Target, a PIN domain-containing protein from Bacteroidia: MAKKIEKLILLDTDVISHFISGGQFALLPFLFPYKKVLLDIVANELRASYKFKNYINNVINSGFIKEISFQGDKQITMEYARLIKSFGRGESACMAYCRFNKDILASSNLKDITTYCEANGIAYVTTMDFLVEALNSKKLTEKDCDDFIAKVKAVGSKLPVSSISEYLSKFKVR

Starting minibinder, 73 residues: MTLKEKYELLAETKRELARLKNEYKRLKRLEAKNPGDEEIEQQIYDNLYEIYKTQVKIVDIKLSIDEHIARMQ

Computed backbone of the complex, before any changes:
Amino acid sequence: MAKKIEKLILLDTDVISHFISGGQFALLPFLFPYKKVLLDIVANELRASYKFKNYINNVINSGFIKEISFQGDKQITMEYARLIKSFGRGESACMAYCRFNKDILASSNLKDITTYCEANGIAYVTTMDFLVEALNSKKLTEKDCDDFIAKVKAVGSKLPVSSISEYLSKFKVR
Amino acid sequence: MTLKEKYELLAETKRELARLKNEYKRLKRLEAKNPGDEEIEQQIYDNLYEIYKTQVKIVDIKLSIDEHIARMQ
């Protein structure tokens, strides 16, 4: 039997920020069965923030999210150089890495990532996908999800709905 | 919560972290005496998970205290 290569979920800054602001950062590494990683370029961006740095250092030190190196692969580096002309550093690094490693991108910035990810066969999950997973796996209640959404919006971040039931209804109707 | 209550919660949470770290030391000694025991390995994993969650909670409380103080100014 050939061993299967396990897919990773590469966490971009916005998903991290949502989970910190929403009060559920401790849960994030345990949502979905795939290992969660941070590219060093994303981790360093987060470490520059007073609000985020201690969360990042704690989760990396715990081993529940692994920091991985972005440098050393010419294909990924060249693709990153093209992408940063149009996108942010974290987005560009994650998209380039996922393209050549066949990993999953965690990002809620759909306007920036959708065209590239679909053109290159990159699976992606949003903050709302993580919340639905938390609800379905019974790690969060509907109230917990609604509290999360309210907290994220209270700090000025955008989410597409005001409640998890609104989200489920919107996508179920479609 | 009042600022006083936040500092009390922080102190309580730090004590819980200390208890969990002592439990980690106990479990590592038990593992050394029983190498390869899967139940002990699971207990260590569960303990590390509780330590991590408690460390995140401490960061949450500290940030909440900082924001509380900022609002007073």
């Amino acid at each position: 039997m050939a061993k299967k290569i396990e897919k990773l979920i590469l966490l971009d800054t916005d998903v991290i920020s949502h989970f910190i602001s929403g009060g559920q950062f401790a849960l994030l590494p345990f949502l979905f069965p795939y290992k969660k990683v941070l590219l060093d370029i994303v981790a360093n961006e987060l470490r520059a923030s007073y609000k985020f740095k201690n969360y990042i250092n704690n989760v990396i030190n715990s081993g529940f999210i692994k920091e991985i190196s972005f440098q050393g692969d010419k294909q990924i580096t060249m693709e990153y150089a093209r992408l940063i002309k149009s996108f942010g550093r974290g987005e560009s690094a994650c998209m380039a890495y996922c393209r050549f490693n066949k990993d999953i991108l965690a990002s809620s910035n759909l306007k920036d990532i959708t065209t590239y990810c679909e053109a290159n066969g990159i699976a992606y999950v949003t903050t709302m996908d993580f919340l639905v997973e938390a609800l379905n796996s019974k790690k969060l209640t509907e109230k917990d999800c609604d509290d999360f959404i309210a907290k994220v919006k209270a700090v000025g971040s955008k989410l597409p709905v005001s409640s998890i039931s609104e989200y489920l209804s919107k996508f179920k109707v479609r | 919560m009042t600022l006083k209550e936040k500092y009390e919660l922080l102190a309580e949470t730090k004590r819980e972290l200390a208890r969990l770290k002592n439990e980690y030391k106990r479990l590592k000694r038990l593992e050394a005496k029983n190498p390869g025991d899967e139940e002990i390995e699971q207990q260590i994993y569960d303990n590390l998970y509780e330590i991590y969650k408690t460390q995140v909670k401490i960061v949450d409380i500290k940030l909440s205290i900082d924001e509380h103080i900022a609002r007073m100014q």

The binder's second helix lay across a largely hydrophobic site. Tyr45, Tyr49 and Tyr52 covered a patch formed by target Ala26, Pro29, Phe30, Val59 and Phe64. Further along, Val56, Val59 and Asp60 surrounded target Tyr55, while Leu63 and Asp66 reached a target loop bearing Tyr50 and Lys51. Residues are the binder's unless assigned to the target. All structures and outcomes were computed, with nothing measured in the laboratory.

## Variant 1: position 60

The mutant with alanine in place of Asp60 was predicted to bind more avidly than the starting design, and became the reference. Aspartate had leaned on target Tyr55 and hydrogen-bonded to it, whereas alanine only grazed it. That bond appeared dispensable, although the contacts did not explain the gain.

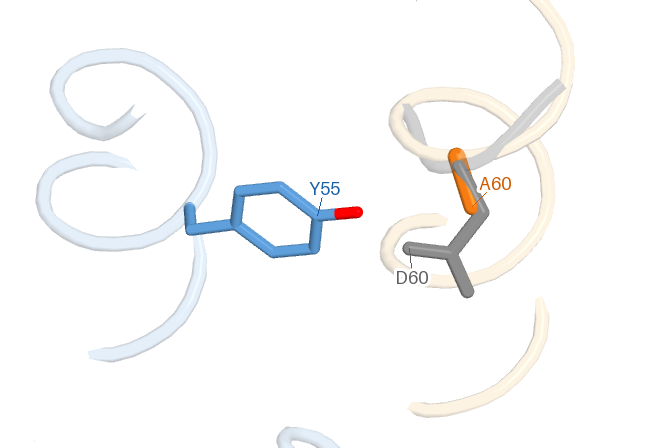
Alanine (orange) in place of Asp60 (gray), beside target Tyr55 (blue). The close-ups each come from a single predicted structure, whose polar contacts are dashed; some don't hold up in repeat predictions, and the text doesn't count them.

## Variant 2: positions 45 and 60

Relative to the reference, glutamate in place of both Tyr45 and Ala60 seemed to disfavor the modelled complex, and the pair was dropped. Glu60 rested against target Tyr55, but Glu45 lost the tyrosine's contact with target Phe64 and found no stable substitute. Uncovering that hydrophobic ring may have been the cost.

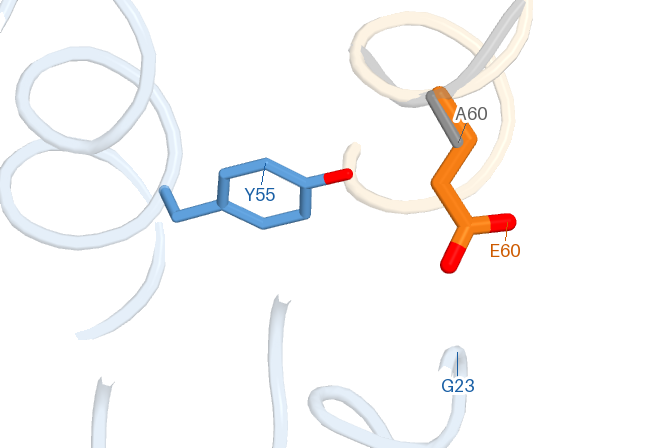
Glutamate in place of Ala60, with target Gly23 and Tyr55.

## Variant 3: positions 45 and 59

With phenylalanine in place of Tyr45 and isoleucine in place of Val59, the computed verdict was an improved binder, which became the reference. Phe45 kept the aromatic contact with target Phe64. Ile59, one carbon larger than valine, retained target Asn54 and Tyr55 and also reached target Asn58. Fuller packing plausibly helped, but neither mutation was tested alone.

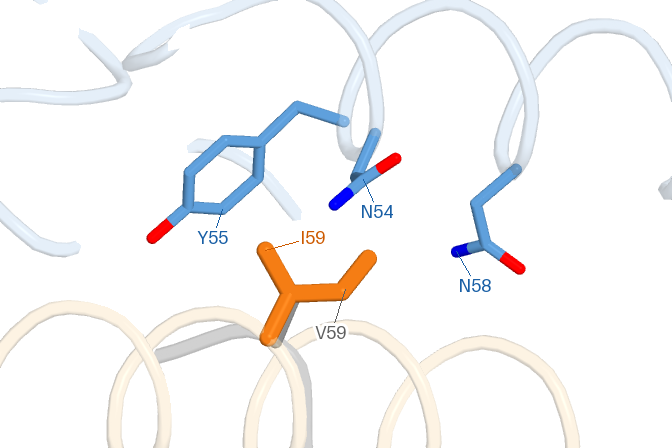
Isoleucine in place of Val59, with target Asn54, Tyr55 and Asn58.

## Variant 4: positions 59 and 63

Methionine in place of Ile59, with arginine in place of Leu63, severely hurt predicted binding, so the reference stood. Met59 kept the same partners. Leu63 had nestled against target Tyr50, Lys51 and Tyr55, whereas arginine merely brushed target Ile20. Asp66 lost its hydrogen bond to target Tyr50, although Tyr52 gained contact with target Pro29. A positive charge may have been poorly suited to the neighborhood of target Lys51.

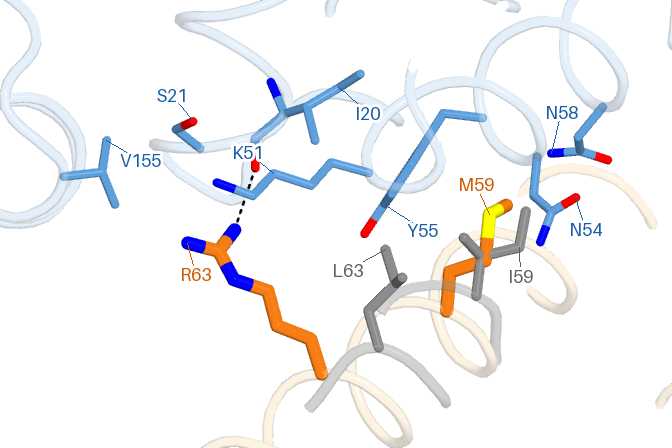
Methionine in place of Ile59 and arginine in place of Leu63, with target Ile20, Lys51, Asn54, Tyr55 and Asn58.

## Variant 5: positions 56, 60 and 66

The variant with serine in place of both Val56 and Ala60, and asparagine in place of Asp66, was expected to bind less tightly than the reference and was discarded. Valine had sat against target Ala26 and Tyr55, but both serines only skimmed the surface. Asn66 lost the hydrogen bond to target Tyr50, while Tyr52 picked up target Asn58. Either the reduced hydrophobic packing or the missing bond could have been responsible.

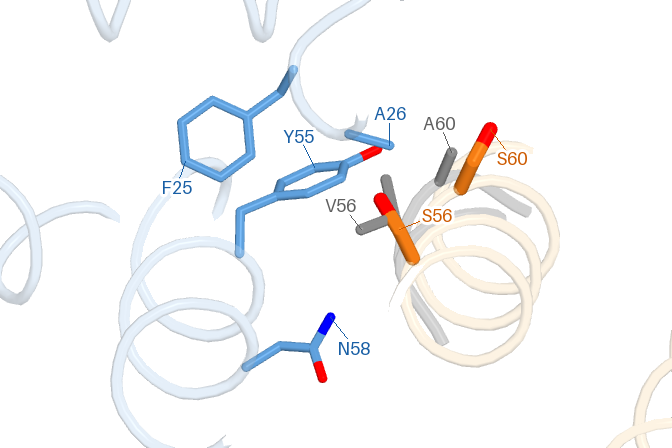
Serine in place of both Val56 and Ala60, with target Phe25, Ala26, Tyr55 and Asn58.

## Variant 6: positions 52 and 63

Lysine in place of Tyr52, with isoleucine in place of Leu63, was computed to be highly unfavorable, and neither was kept. The binder could not be placed reliably, leaving its new contacts unknown. Tyr52 had occupied the hydrophobic patch and hydrogen-bonded to the backbone of target Phe25. Burying a charge there would probably be costly, though the mutation at 63 may have contributed.

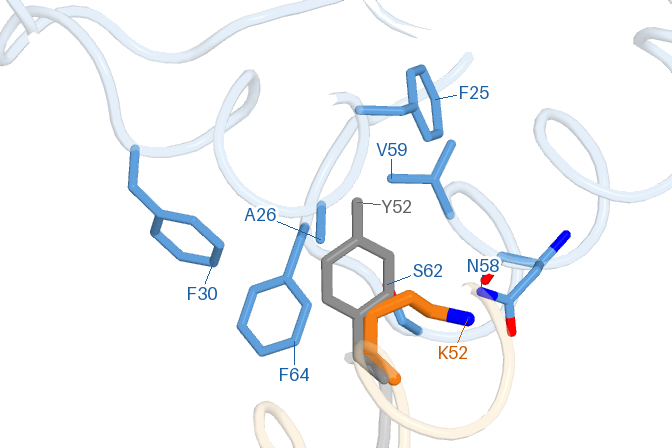
Lysine in place of Tyr52, superimposed on the reference pose, with target Phe25, Ala26, Phe30, Val59 and Phe64.

## Variant 7: positions 52 and 60

The mutant with serine in place of Tyr52 and aspartate in place of Ala60 was predicted to bind much like the reference, which was retained. Ser52 covered less of the patch but hydrogen-bonded to the backbone of target Ala26, and Asp60 bonded to target Tyr55. Phe45 moved from target Phe64 to target Phe30 and Lys139, and Leu48 also met target Phe30. This repacking may have offset the lost ring.

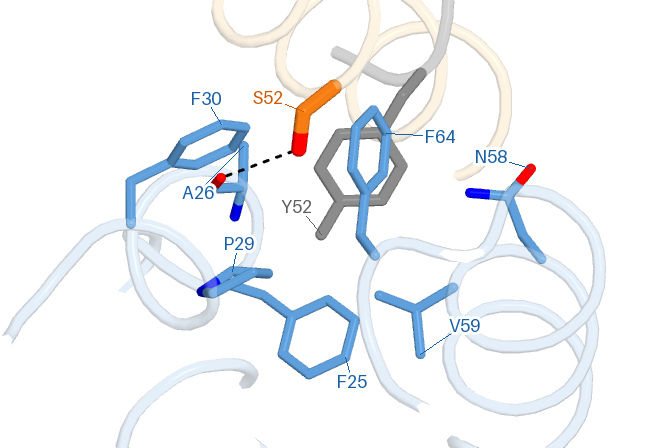
Serine in place of Tyr52, with target Phe25, Ala26, Phe30 and Phe64.

## Variant 8: positions 21 and 52

Glutamine in place of Lys21, with leucine in place of Tyr52, seemed to leave modelled complex formation about the same, and the reference was unchanged. Position 21, on the first helix, made no lasting target contact in either form. Leu52 gave up the backbone bond to target Phe25 and the contact with target Ser62, but stayed in the hydrophobic patch and added target Pro29. Phe45 and Leu48 rearranged as in variant 7. An aromatic ring thus appeared unnecessary at 52.

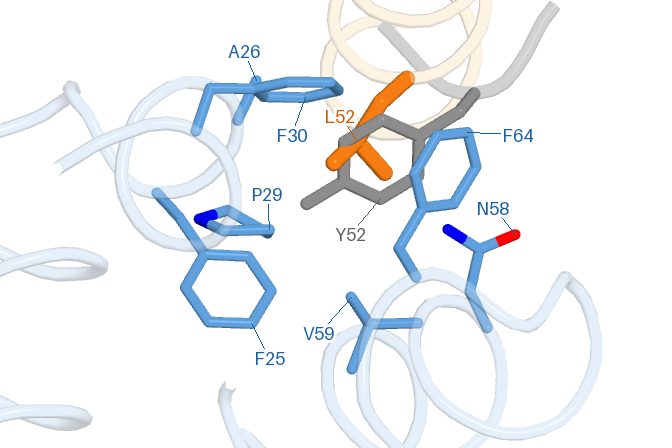
Leucine in place of Tyr52, with target Ala26, Pro29, Phe30, Val59 and Phe64.

## Variant 9: positions 49, 52 and 63

For phenylalanine in place of Tyr49, leucine in place of Tyr52 and glutamate in place of Leu63, the predicted verdict was an impaired binder, which was set aside. Leu48, Phe49 and Leu52 covered the hydrophobic patch, but Glu63 made only glancing contact with target Lys51 and Tyr55, and Asp66 lost its bond to target Tyr50. Since Leu52 had been tolerated before, lost nonpolar packing at 63 seemed the likeliest cause.

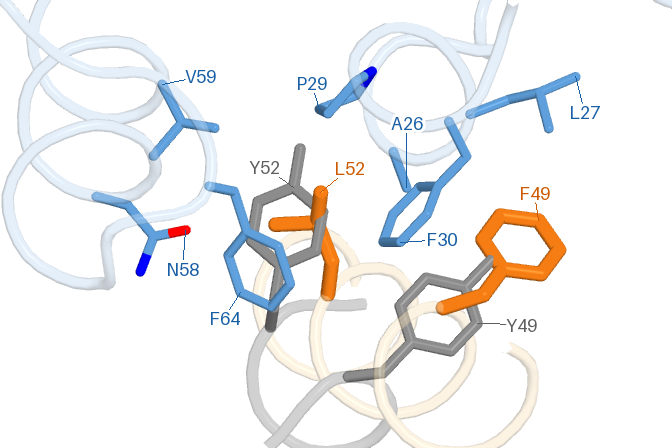
Leucine in place of Tyr52 and phenylalanine in place of Tyr49, with target Ala26, Leu27, Pro29, Phe30 and Phe64.

## Variant 10: positions 45, 52 and 60

Glutamate in place of both Phe45 and Ala60, with leucine in place of Tyr52, helped predicted binding, and this variant became the reference. Leu52 fitted against target Ala26, Pro29, Val59 and Phe64, Glu45 lay on target Phe30, and Glu60 hydrogen-bonded to target Tyr55. Leu48 gained target Phe30 and Phe64, and Tyr49 gained target Ala26. The same glutamates had been unfavorable in variant 2, so context evidently mattered. Here Leu48 may have taken over the covering of target Phe64 from position 45.

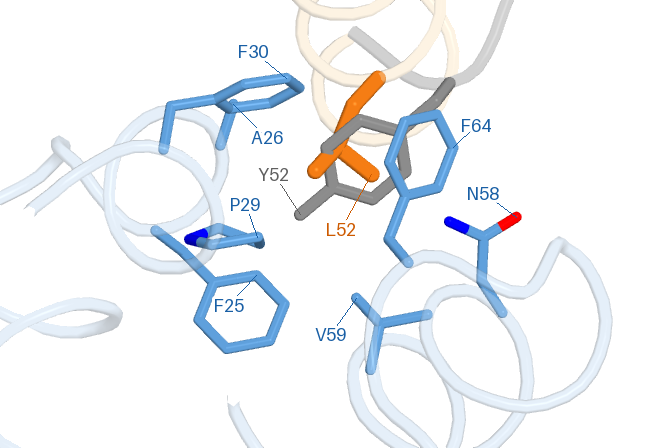
Leucine in place of Tyr52, among target Phe25, Ala26, Pro29, Val59 and Phe64.

## Variant 11: positions 52, 56 and 63

The variant with alanine in place of both Leu52 and Val56, and lysine in place of Leu63, was expected to bind far less tightly than the reference and was dropped. No dependable binding geometry emerged. The replaced side chains had spanned the site from target Phe64 to target Tyr50, so the helix probably lost too much hydrophobic surface at once.

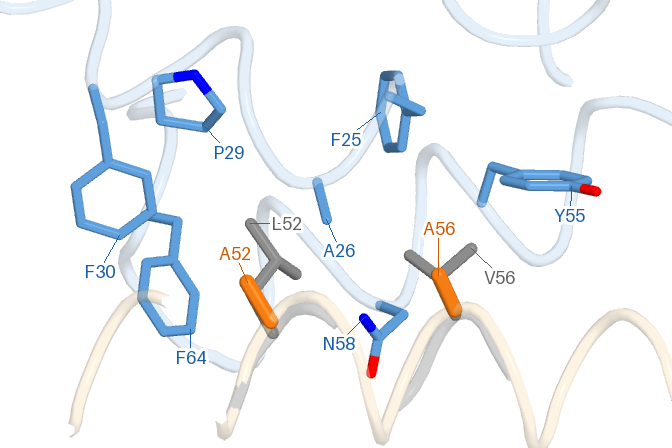
Alanine in place of both Leu52 and Val56, superimposed on the reference pose, with target Ala26, Pro29, Tyr55 and Phe64.

## Variant 12: position 52

Isoleucine in place of Leu52 was computed to be unfavorable, and leucine stayed. Isoleucine gained target Phe30 but lost target Val59. Because these isomers are similarly hydrophobic, the result pointed to shape, with branching next to the backbone perhaps fitting less well.

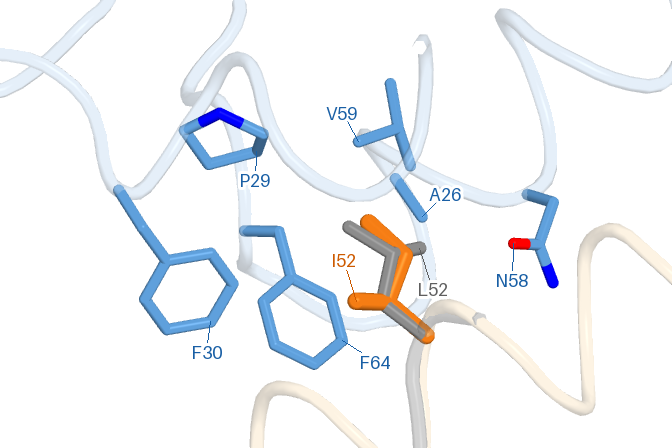
Isoleucine in place of Leu52, with target Ala26, Pro29, Phe30, Val59 and Phe64.

## Variant 13: positions 21, 52 and 66

The mutant with glutamine in place of Lys21, phenylalanine in place of Leu52 and glutamate in place of Asp66 was predicted to bind far less avidly, and the reference stood. Gln21 stayed out of the interface, and Glu66 preserved the bond to target Tyr50. Phe52 added target Phe25 and Phe30, but Gln55 lost its hydrogen bonds to target Asn58 and Ser62. The bulkier ring may have disturbed this neighboring polar contact, although its effect was not isolated.

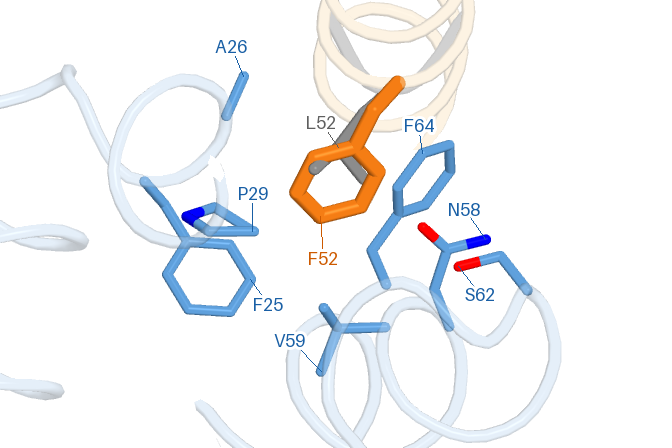
Phenylalanine in place of Leu52, with target Phe25, Ala26, Asn58, Ser62 and Phe64.

## Variant 14: position 52

Relative to the reference, serine in place of Leu52 strongly disfavored the modelled complex and was not kept. Serine bonded to the backbone of target Ala26 and met target Phe30, but lost target Pro29 and Val59, while Gln55 lost its bond to target Ser62. The new bond apparently could not replace leucine's packing. In variant 7, where it was tolerated, serine had replaced tyrosine in a different background and alongside another mutation.

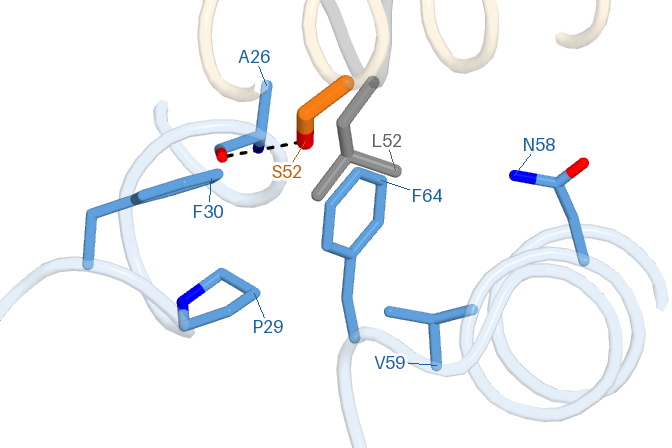
Serine in place of Leu52, with target Ala26, Pro29, Phe30, Val59 and Phe64.

## Variant 15: positions 59 and 63

With leucine in place of Ile59 and valine in place of Leu63, the computed verdict was an impaired binder, and the reference was retained. Neither Leu59 nor Gln55 rested against target Asn58 any longer, and the shorter Val63 fell out of contact with target Tyr50. These losses probably outweighed a new contact between Leu52 and target Phe30.

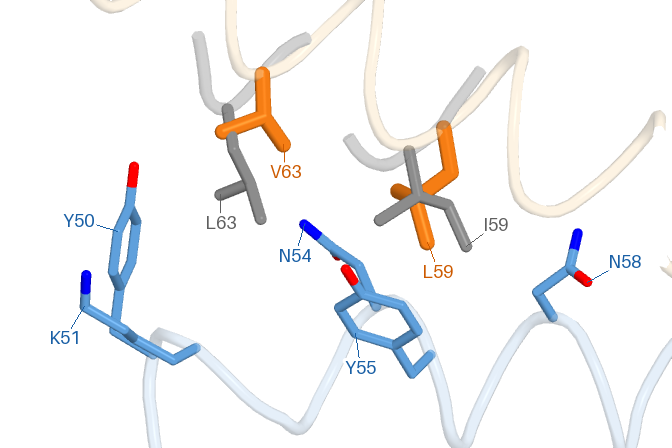
Leucine in place of Ile59 and valine in place of Leu63, with target Tyr50, Lys51, Asn54, Tyr55 and Asn58.

## Final design

Variant 10 was the best overall, with a confidently modelled interface and far better predicted binding than the start. It carried glutamate in place of Tyr45, leucine in place of Tyr52, isoleucine in place of Val59 and glutamate in place of Asp60.

Final sequence: MTLKEKYELLAETKRELARLKNEYKRLKRLEAKNPGDEEIEQQIEDNLYEILKTQVKIIEIKLSIDEHIARMQ

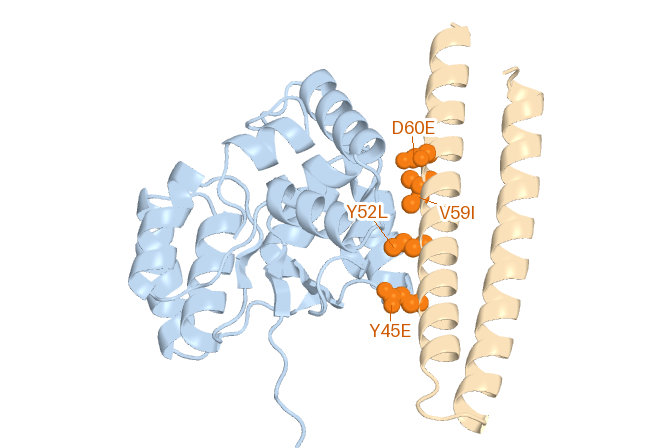
The final complex, with the target pale blue, the binder pale orange and side chains that differ from the start as orange spheres.

The predictions favored a well-fitted aliphatic stripe along the second helix: Leu48 and Leu52 on the patch around target Phe64, Val56 and Ile59 against target Tyr55, and Leu63 at target Tyr50. Hydrogen-bonding side chains flanked it, with Gln55 meeting target Asn58 and Ser62, and Asp66 meeting target Tyr50. Positions 45 and 60 depended on context, and glutamates there were favored alongside Leu52 and Ile59.

The clearest preference was at 52, where leucine outperformed isoleucine and serine in single mutations. On the less direct evidence of combined mutations, the predictions argued against lysine or phenylalanine at 52, smaller side chains at 56, methionine or leucine at 59, and charged or shorter residues at 63.